# Mutating an antibody against an SCP2 domain-containing protein

The target, an SCP2 domain-containing protein from Candidatus Thermoplasmatota: MQYVREKLEEARRILAERPELAERLRKRPRKALIRVGEEELLLDTATLEELDSGEPDIVLETDEETFWSIVRGELDAGVAYLSGRVRVKASLADKVYFGKVLKTILEEKA

The starting antibody Fv, our first working design: VH: EVQLVESGGGLVQPGGSLRLSCAASGFTLSDYDMTWVRQAPGKGLEWVSVILDMGYTYYADSVKGRFTISRHNSKNTLFLQMNSLRAEDTAVYYCARVGFYYEFEVWGQGTTVTVSS VL: DIQMTQSPSSLSASVGDRVTITCRASQSNTKNLNWYQQKPGKAPKLLIFAASTLQTGAPSRFSGSGSGTDFTLTISSLQPEDFATYYCQQLNYDRRYTFGQGTKLEIK

Here is the predicted structure of the unmutated complex.
């Protein structure tokens, strides 16, 4: 999970430069469980800070290869979801809302 | 209690059309990917189609262009519109709810479609 | 096309036997493999999901294992009610689902 934490730090820096995106996250706080391979991390979506415990509202699951393909810009996150390489347990409204924010963050990185 | 009930099967001539329904109870159908699976007499299971919770649709090659999966959220009902029916479409048709691990976790009892002259 | 191949296609065994059924995917692009039991005239029933997780209400004599392209379903001590056909299933990367051809288990 060290690389996931590094990517969260990058995302927090992007949000500091993009207050409209940061405001979108603050308006809809969720607990997201992020699983990559055998490891997991619980995240506060409003701050992008790691949480010690809590019941997740969102579960996102993928393997290491898919994770790296997405963060390297080799695989679109929406395509990964539509092809089943990323599993998401969340309400439909949450999928749409957070999918838009994630797409914007990943595009800034590129 | 979670249930799925298929209906709309019957006898139809080749080239005809039929619409299958799958009524869901005990859960909100649009929160899940929903699928149709068929089984020809004496044969194995064959996946037919899926509609994602987000509304995207996918089809087996054998039915693409002839079958349309859809849902009516206020009726909590899944549909399969079958056009240009062929003898090889004769089967029991099941609807199922797709779980997080892409397992078919809840199945209906099935409805029988017979395509014959 | 991605294929799921089950072995054997049919099997006869005695009550109390240990039975193993295998499922091989033509590609290692699946996230999970699921197992179903189908008795004659009935809808299929989920038995194992995510390769090894027993569905609530399934008998503990059933277990699943494997990863990548090779998966197994094991019945530790065959019972008369286990006469059925067993199917494996997975999602492919193009959102197309596939089933194995089935394994018919007959009781001697």
């Amino acid at each position: 999970m060290q690389y996931v934490r590094e990517k969260l730090e990058e995302a927090r820096r992007i949000l500091a430069e993009r207050p409209e995106l940061a405001e979108r996250l603050r308006k809809r706080p969720r607990k997201a469980l992020i699983r990559v391979g055998e490891e997991e991390l619980l995240l506060d979506t409003a701050t992008l800070e790691e949480l010690d415990s809590g019941e997740p509202d969102i579960v996102l699951e993928t393997d290491e290869e898919t994770f790296w393909s997405i963060v390297r810009g080799e695989l679109d996150a929406g395509v990964a979801y539509l092809s089943g390489r990323v599993r998401v347990k969340a309400s439909l409204a949450d999928k749409v809302y957070f999918g838009k924010v994630l797409k914007t963050i990943l595009e800034e990185k590129a | 209690e979670v249930q799925l009930v298929e209906s709309g099967g019957g006898l139809v001539q080749p080239g005809g059309s039929l619409r299958l329904s799958c009524a869901a109870s005990g859960f909100t159908l649009s929160d899940y990917d929903m699928t149709w699976v068929r089984q020809a007499p004496g044969k194995g299971l064959e996946w037919v189609s899926v509609i994602l919770d987000m509304g995207y649709t996918y089809y087996a090659d054998s039915v693409k262009g002839r079958f349309t999966i859809s849902r009516h959220n206020s009726k909590n009902t899944l549909f399969l519109q079958m056009n240009s029916l062929r003898a090889e479409d004769t089967a029991v048709y099941y609807c199922a709810r797709v779980g997080f691990y892409y397992e078919f976790e809840v199945w209906g009892q099935g409805t029988t479609v017979t395509v014959s002259s | 096309d991605i294929q799921m191949t089950q072995s054997p296609s049919s099997l006869s065994a005695s009550v109390g036997d240990r039975v193993t059924i295998t499922c091989r995917a033509s590609q290692s692009n699946t996230k999970n493999l699921n197992w179903y039991q189908q008795k004659p005239g009935k809808a299929p029933k989920l038995l194992i999901f995510a390769a090894s997780t027993l569905q609530t209400g399934a008998p503990s004599r059933f277990s699943g294992s494997g990863s990548g392209t090779d998966f197994t379903l094991t019945i530790s001590s065959l019972q008369p009610e286990d006469f059925a056909t067993y199917y494996c299933q997975q999602l492919n990367y193009d959102r197309r689902y596939t089933f194995g051809q089935g394994t018919k288990l007959e009781i001697k």

Prefixes H: and L: mark heavy- and light-chain residues, numbered sequentially along each chain; unprefixed residues are the target's. Every structure here is modeled, and every verdict on binding is a prediction from those models, not a measurement.

The site combines greasy helix residues (Tyr81, Leu82, Leu92) with charged strand residues (Glu61, Arg87, Lys89). Initially, H:Asp53 forms a salt bridge with Lys95, H:Met54 rests against Tyr81 and Leu92, and H:Phe100 lies across the strands.

## H:Asp53 to Glu, H:Tyr58 to Lys, H:Tyr101 to Trp

What comes of a longer acid, an added base and a larger ring? Predicted binding is greatly reduced. The mutations put at risk the Lys95 salt bridge and H:Tyr58's hydrogen bond to the Leu82 backbone, but no reliable model shows what replaces them.

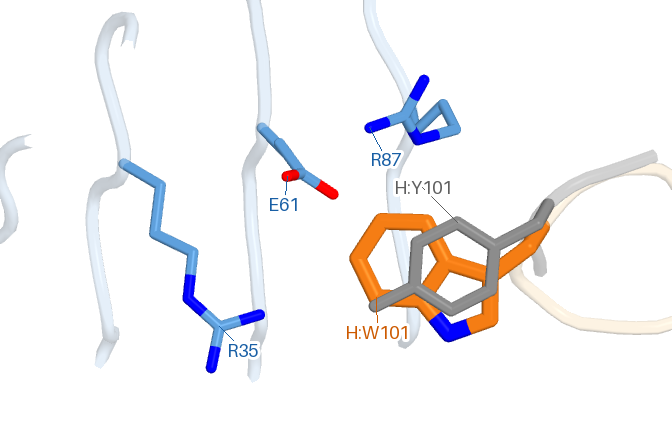
H:Tyr101 to Trp, overlaid on the earlier pose, with the old side chain gray, the new orange, and target residues Arg35, Glu61 and Arg87 blue. Throughout, dashed lines are the polar contacts of just the one model drawn; the text follows the consensus of the predictions, so the two can differ.

## H:Tyr101 to Trp, L:Lys31 to Glu, L:Leu91 to Ser

How does that tryptophan fare in different company? The mutant is a poorer predicted binder. The original residues at most graze the target and the new pose is uncertain, so contacts do not explain the loss.

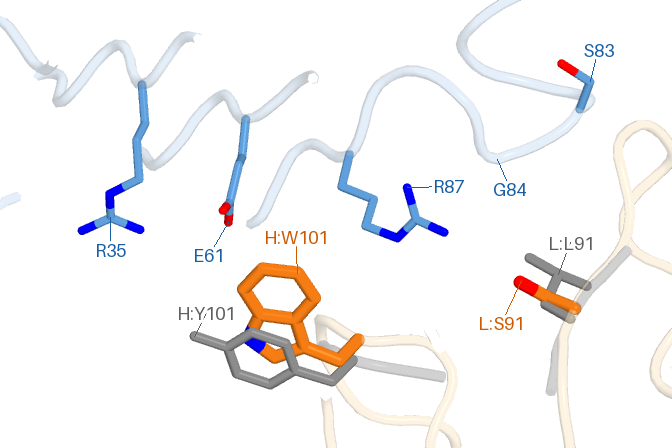
H:Tyr101 to Trp and L:Leu91 to Ser, with Arg35, Glu61 and Gly84.

## H:Phe100 to Lys, L:Asn32 to Ala, L:Leu91 to Glu

What if both CDR3 loops gain a charge? The calculation disfavors this mutant, without settling on a pose. H:Phe100 covers Glu61, Arg87, Val88 and Lys89; lysine may sacrifice that packing and repel the two bases.

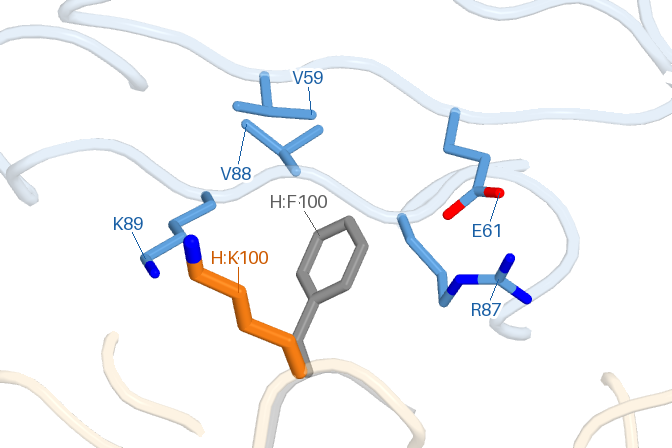
H:Phe100 to Lys, overlaid on the earlier pose beside Glu61, Arg87 and Lys89.

## H:Asp53 to Met, H:Tyr58 to Trp, L:Asn32 to His

Does a greasier CDR-H2 suit the site? These mutations are predicted to weaken binding sharply. Methionine cannot keep the Lys95 salt bridge, though without a dependable pose the cause stays open.

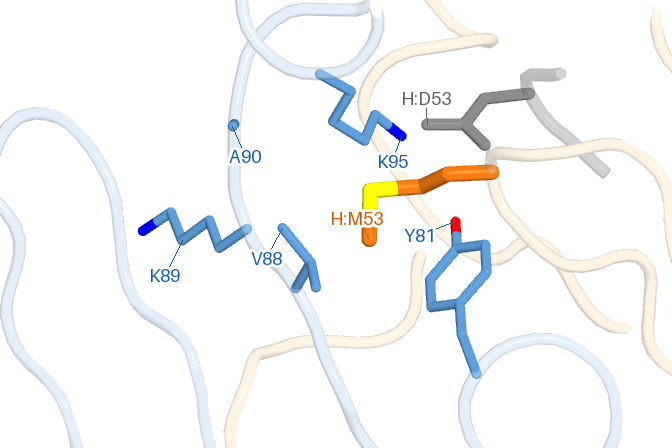
H:Asp53 to Met, with Ala90 and Lys95.

## H:Tyr101 to Glu, L:Tyr93 to Ser, L:Arg95 to Ile

What happens when three large side chains shrink? Predicted binding falls steeply, and the pose is unresolved. In the working design, L:Tyr93 leans on Arg85 while L:Arg95 hydrogen-bonds to the backbone of Tyr81 and Leu82. Shorter replacements may lose this reach.

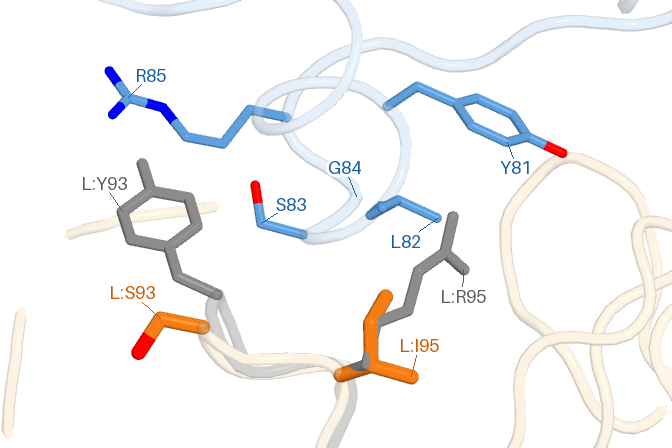
L:Arg95 to Ile and L:Tyr93 to Ser, overlaid on the earlier pose beside Tyr81 through Arg85.

## H:Tyr101 to Glu, L:Lys31 to Arg, L:Arg95 to His

Can histidine stand in for arginine in this combination? The mutant is strongly disfavored by the calculation and cannot be placed reliably. Histidine may fall short of the Tyr81 and Leu82 backbone, or H:Glu101, shared with the previous mutant, may repel Glu61.

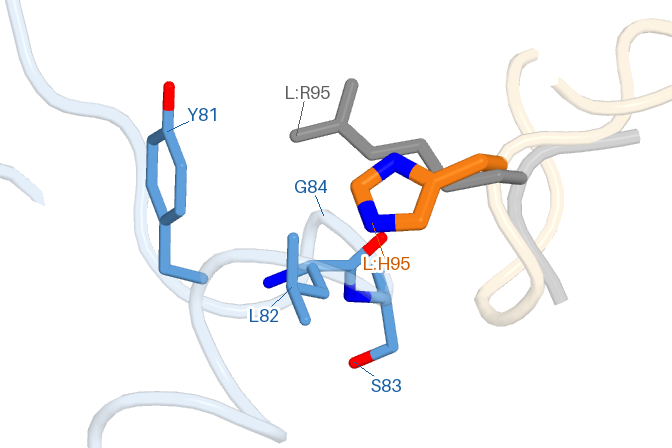
L:Arg95 to His, overlaid on the earlier pose beside Tyr81 and Leu82.

## H:Asp53 to Gln, H:Tyr58 to Phe, L:Thr30 to Trp

What about a neutral amide, a plainer ring and a bulkier CDR-L1? Predicted binding is greatly improved, and this becomes the working design.

H:Gln53 trades the salt bridge for hydrogen bonds to Lys95 and the Ala90 backbone, and nestles against Leu92. Where threonine makes no lasting contact, L:Trp30 spreads its broad ring over Glu61, Thr62, Asp63 and Arg87. Nearby, H:Tyr101 gains a hydrogen bond to Glu61, and L:Asn32 one to Arg87. Together these gains plausibly outweigh the bond to Leu82 that H:Phe58, lacking a hydroxyl, gives up.

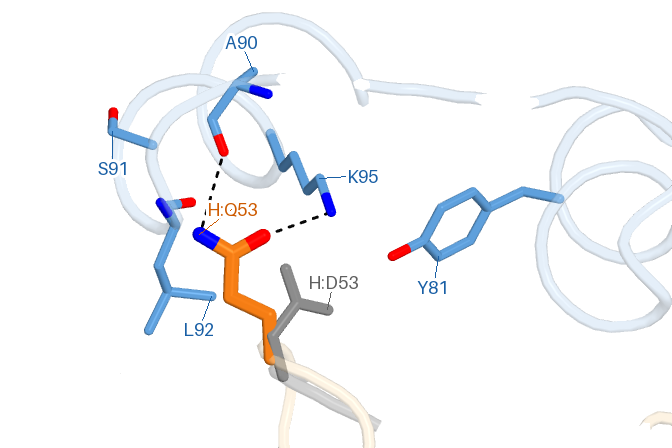
H:Asp53 to Gln, with Ala90, Leu92 and Lys95.

## H:Leu52 to Tyr, H:Gln53 to Asp, L:Arg95 to Gly

What if aspartate returns alongside a tyrosine and a glycine? The result is a much poorer predicted binder with no trustworthy pose. Aspartate lacks glutamine's reach and side-chain hydrogen-bond donor, while glycine probably forfeits L:Arg95's contact with Ser83.

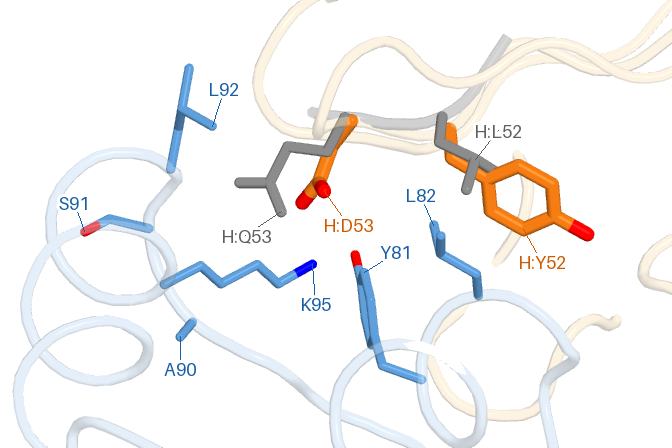
H:Gln53 to Asp and H:Leu52 to Tyr, overlaid on the earlier pose beside Leu82, Ala90 and Lys95.

## H:Tyr56 to Phe, L:Trp30 to Ser, L:Asn32 to Asp

How does a smaller, more acidic CDR-L1 fare? The combination is predicted to impair binding severely. Aspartate could in principle pair with Arg87, L:Asn32's partner, but serine is unlikely to cover tryptophan's patch. The new contacts are uncertain.

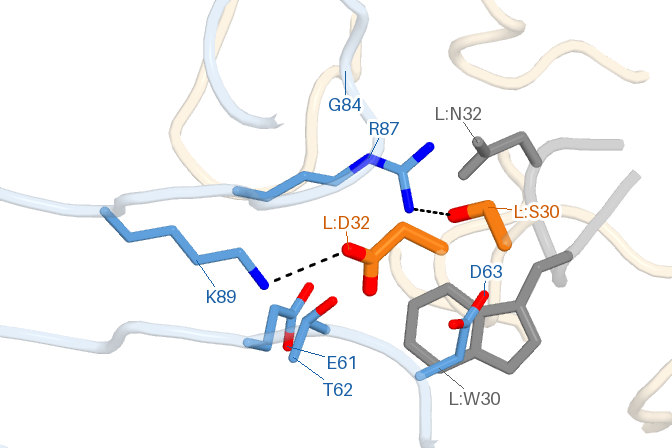
L:Trp30 to Ser and L:Asn32 to Asp, with Glu61, Asp63 and Arg87.

## H:Gln53 to Met, L:Trp30 to Pro, L:Tyr93 to Leu

Can nonpolar side chains replace an amide and two aromatics? Predicted binding drops heavily, and no clear pose emerges. Likely costs include glutamine's hydrogen bonds, tryptophan's broad contact and tyrosine's packing against Arg85.

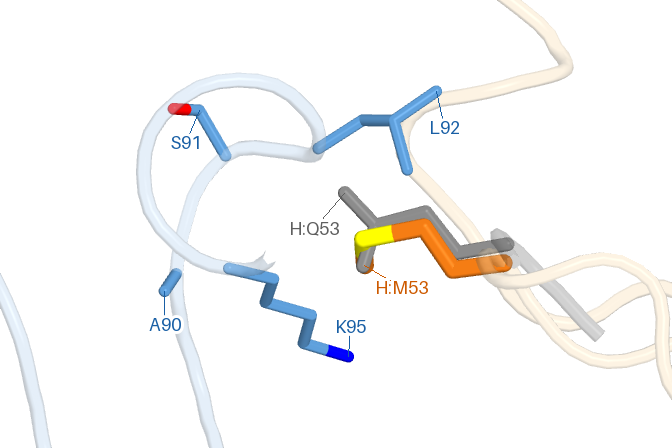
H:Gln53 to Met, with Ala90, Leu92 and Lys95.

## H:Thr57 to Ile, L:Lys31 to Asn, L:Asn92 to Phe

What follows from removing a charge and adding two hydrophobic groups? The mutant is favored by the calculation, and all three mutations carry forward. L:Asn31 hydrogen-bonds to the Gly84 backbone, whereas lysine only brushes Glu38, Glu61 and Arg87. H:Ile57 has no lasting contact, and L:Phe92 merely grazes Ser83. Since H:Tyr101 and L:Asn32 lose their hydrogen bonds, contacts explain the gain only partly.

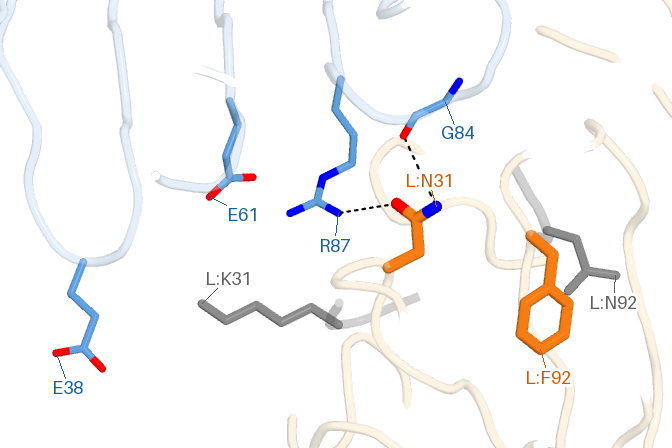
L:Lys31 to Asn and L:Asn92 to Phe, with Glu61, Gly84 and Arg87.

## H:Gln53 to Tyr, H:Phe100 to Leu, H:Tyr102 to Leu

What if CDR-H2 gains a ring while CDR-H3 sheds two? Predicted binding is much reduced, with the pose in doubt. Leucines may reproduce neither H:Phe100's strand coverage nor H:Tyr102's hydrogen bond to the Gly84 backbone, and tyrosine may crowd glutamine's niche.

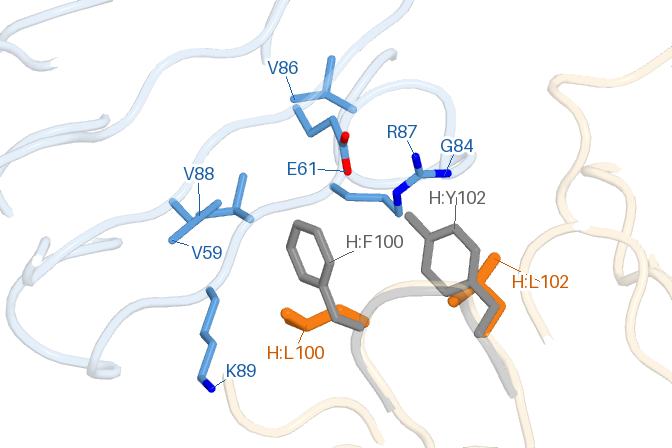
H:Phe100 to Leu and H:Tyr102 to Leu, overlaid on the earlier pose beside Gly84, Arg87 and Val88.

## H:Met54 to Leu, L:Trp30 to Ser, L:Phe92 to Tyr

How do two conservative swaps combine with a drastic one? They are predicted to weaken binding greatly. H:Leu54 keeps methionine's partners and L:Tyr92 still skims Ser83, but L:Ser30 retains only a faint touch on Arg87. Losing tryptophan's packing is the likeliest cause.

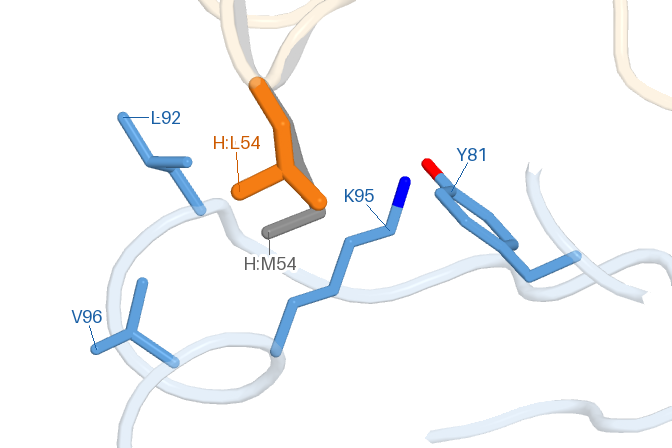
H:Met54 to Leu, with Tyr81, Leu92 and Lys95.

## H:Tyr56 to Asp, H:Phe100 to Trp, H:Tyr102 to Glu

Do two acids and a larger ring suit the heavy chain? The calculation strongly disfavors them. H:Asp56 still meets Leu82, and H:Trp100 stays on the strands, hydrogen-bonding to Glu61. However, H:Glu102 loses the Gly84 bond and scarcely reaches Arg87. That loss, or placing a charge against greasy Leu82, may be responsible.

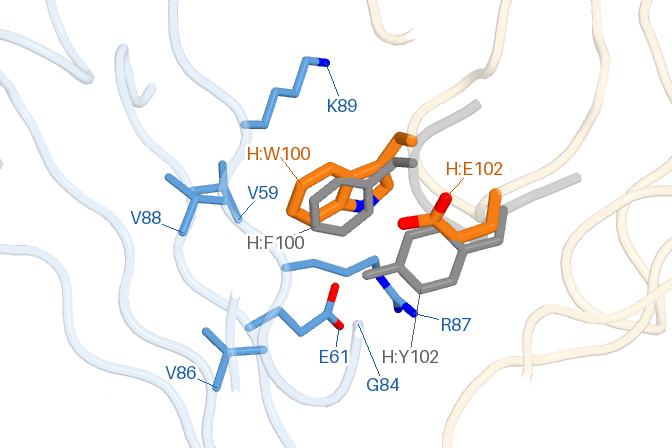
H:Phe100 to Trp and H:Tyr102 to Glu, with Glu61, Gly84 and Arg87.

## H:Met54 to Tyr, H:Phe100 to Val, L:Trp30 to Ile

Can branched side chains do the work of rings? This mutant is a far poorer predicted binder, and its placement is unclear. Valine and isoleucine probably cover less surface around Glu61 and Arg87, while tyrosine may fit awkwardly against Tyr81 and Leu92.

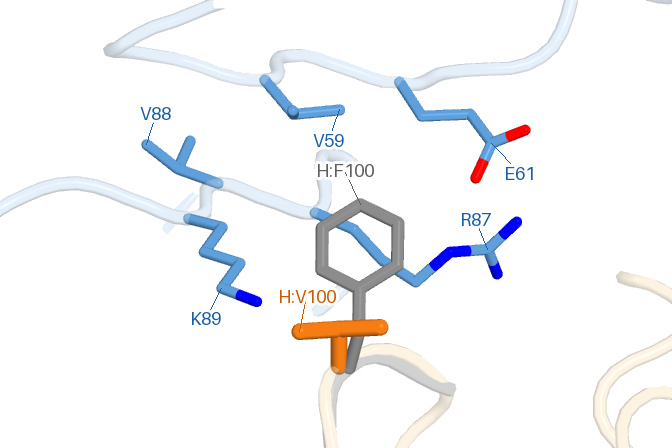
H:Phe100 to Val, overlaid on the earlier pose beside Val59, Glu61 and Arg87.

## H:Met54 to Leu, L:Leu91 to Val, L:Asp94 to Pro

What happens when H:Leu54 accompanies a reshaped CDR-L3? The mutations are predicted to strengthen binding and join the working design. H:Leu54 preserves contact with Tyr81, Leu92 and Lys95, while L:Val91 and L:Pro94 only skim the target.

Proline may help indirectly by stiffening the loop, for contacts shift elsewhere. H:Phe58 replaces H:Tyr56 against Leu82, and L:Asn29 and L:Asn32 gain hydrogen bonds to the backbone of Ser83 and Gly84, respectively. H:Tyr102 gives up its Gly84 bond, and L:Tyr93 leaves Arg85.

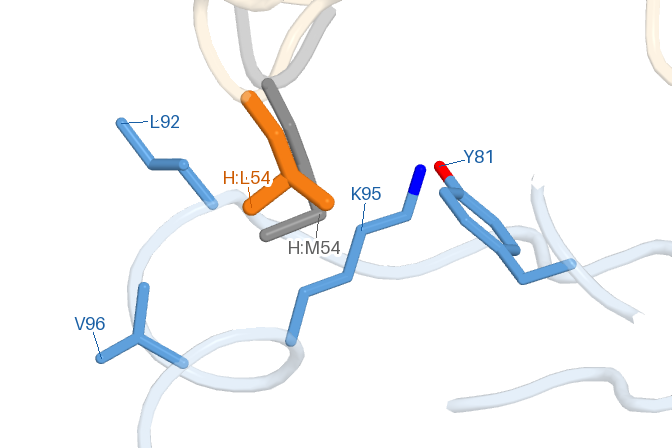
H:Met54 to Leu, with Tyr81, Leu92, Lys95 and Val96.

## H:Leu29 to Ile, L:Trp30 to Ser, L:Val91 to Met

Can bulk move from CDR-L1 to CDR-L3? Predicted binding is sharply reduced. H:Ile29, like leucine, has no lasting target contact. L:Met91 settles against Gly84, but L:Ser30 keeps none of tryptophan's contacts, which is probably the main cost.

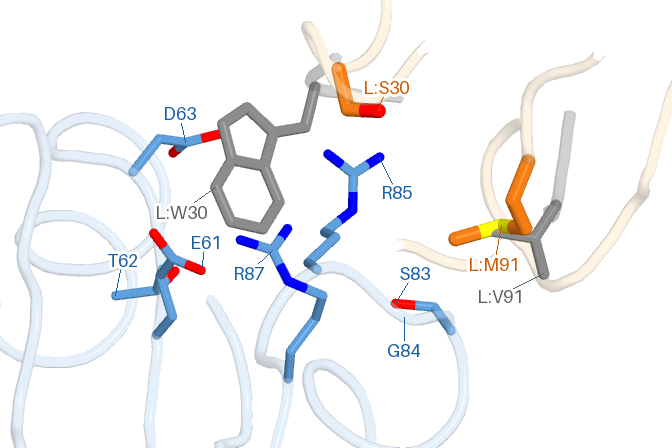
L:Trp30 to Ser and L:Val91 to Met, with Glu61, Asp63, Gly84 and Arg87.

## What this target wants from a binder

The best design, a far better predicted binder than the start, carries H:Gln53, H:Leu54, H:Ile57, H:Phe58, L:Trp30, L:Asn31, L:Val91, L:Phe92 and L:Pro94.

Its sequence: VH: EVQLVESGGGLVQPGGSLRLSCAASGFTLSDYDMTWVRQAPGKGLEWVSVILQLGYIFYADSVKGRFTISRHNSKNTLFLQMNSLRAEDTAVYYCARVGFYYEFEVWGQGTTVTVSS VL: DIQMTQSPSSLSASVGDRVTITCRASQSNWNNLNWYQQKPGKAPKLLIFAASTLQTGAPSRFSGSGSGTDFTLTISSLQPEDFATYYCQQVFYPRRYTFGQGTKLEIK

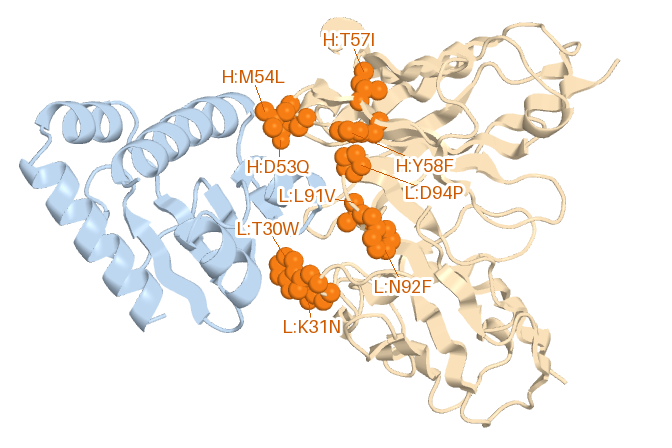
The final complex, with the target pale blue, the binder pale orange and side chains changed from the start as orange spheres.

Because the mutations come in groups, preferences at single positions are inferences. The predictions favor aromatic rings over the charged strands around Glu61 and Arg87: L:Trp30 and H:Phe100, supported by H:Tyr101 and H:Tyr102. On the helices, they favor hydrophobic packing, with H:Leu54 against Tyr81 and Leu92, and H:Phe58 and L:Tyr93 against Leu82.

For hydrogen bonds, they favor neutral amides: H:Gln53 toward Ala90 and Lys95, and L:Asn29, L:Asn31 and L:Asn32 around Ser83, Gly84 and Arg87. L:Arg95 holds the backbone of Tyr81 and Leu82.

The calculation disfavors every mutant that shrinks L:Trp30 or replaces H:Gln53, H:Phe100, H:Tyr102 or L:Arg95. It likewise argues against swapping the CDR-H3 rings for charges, however inviting the target's charged surface looks.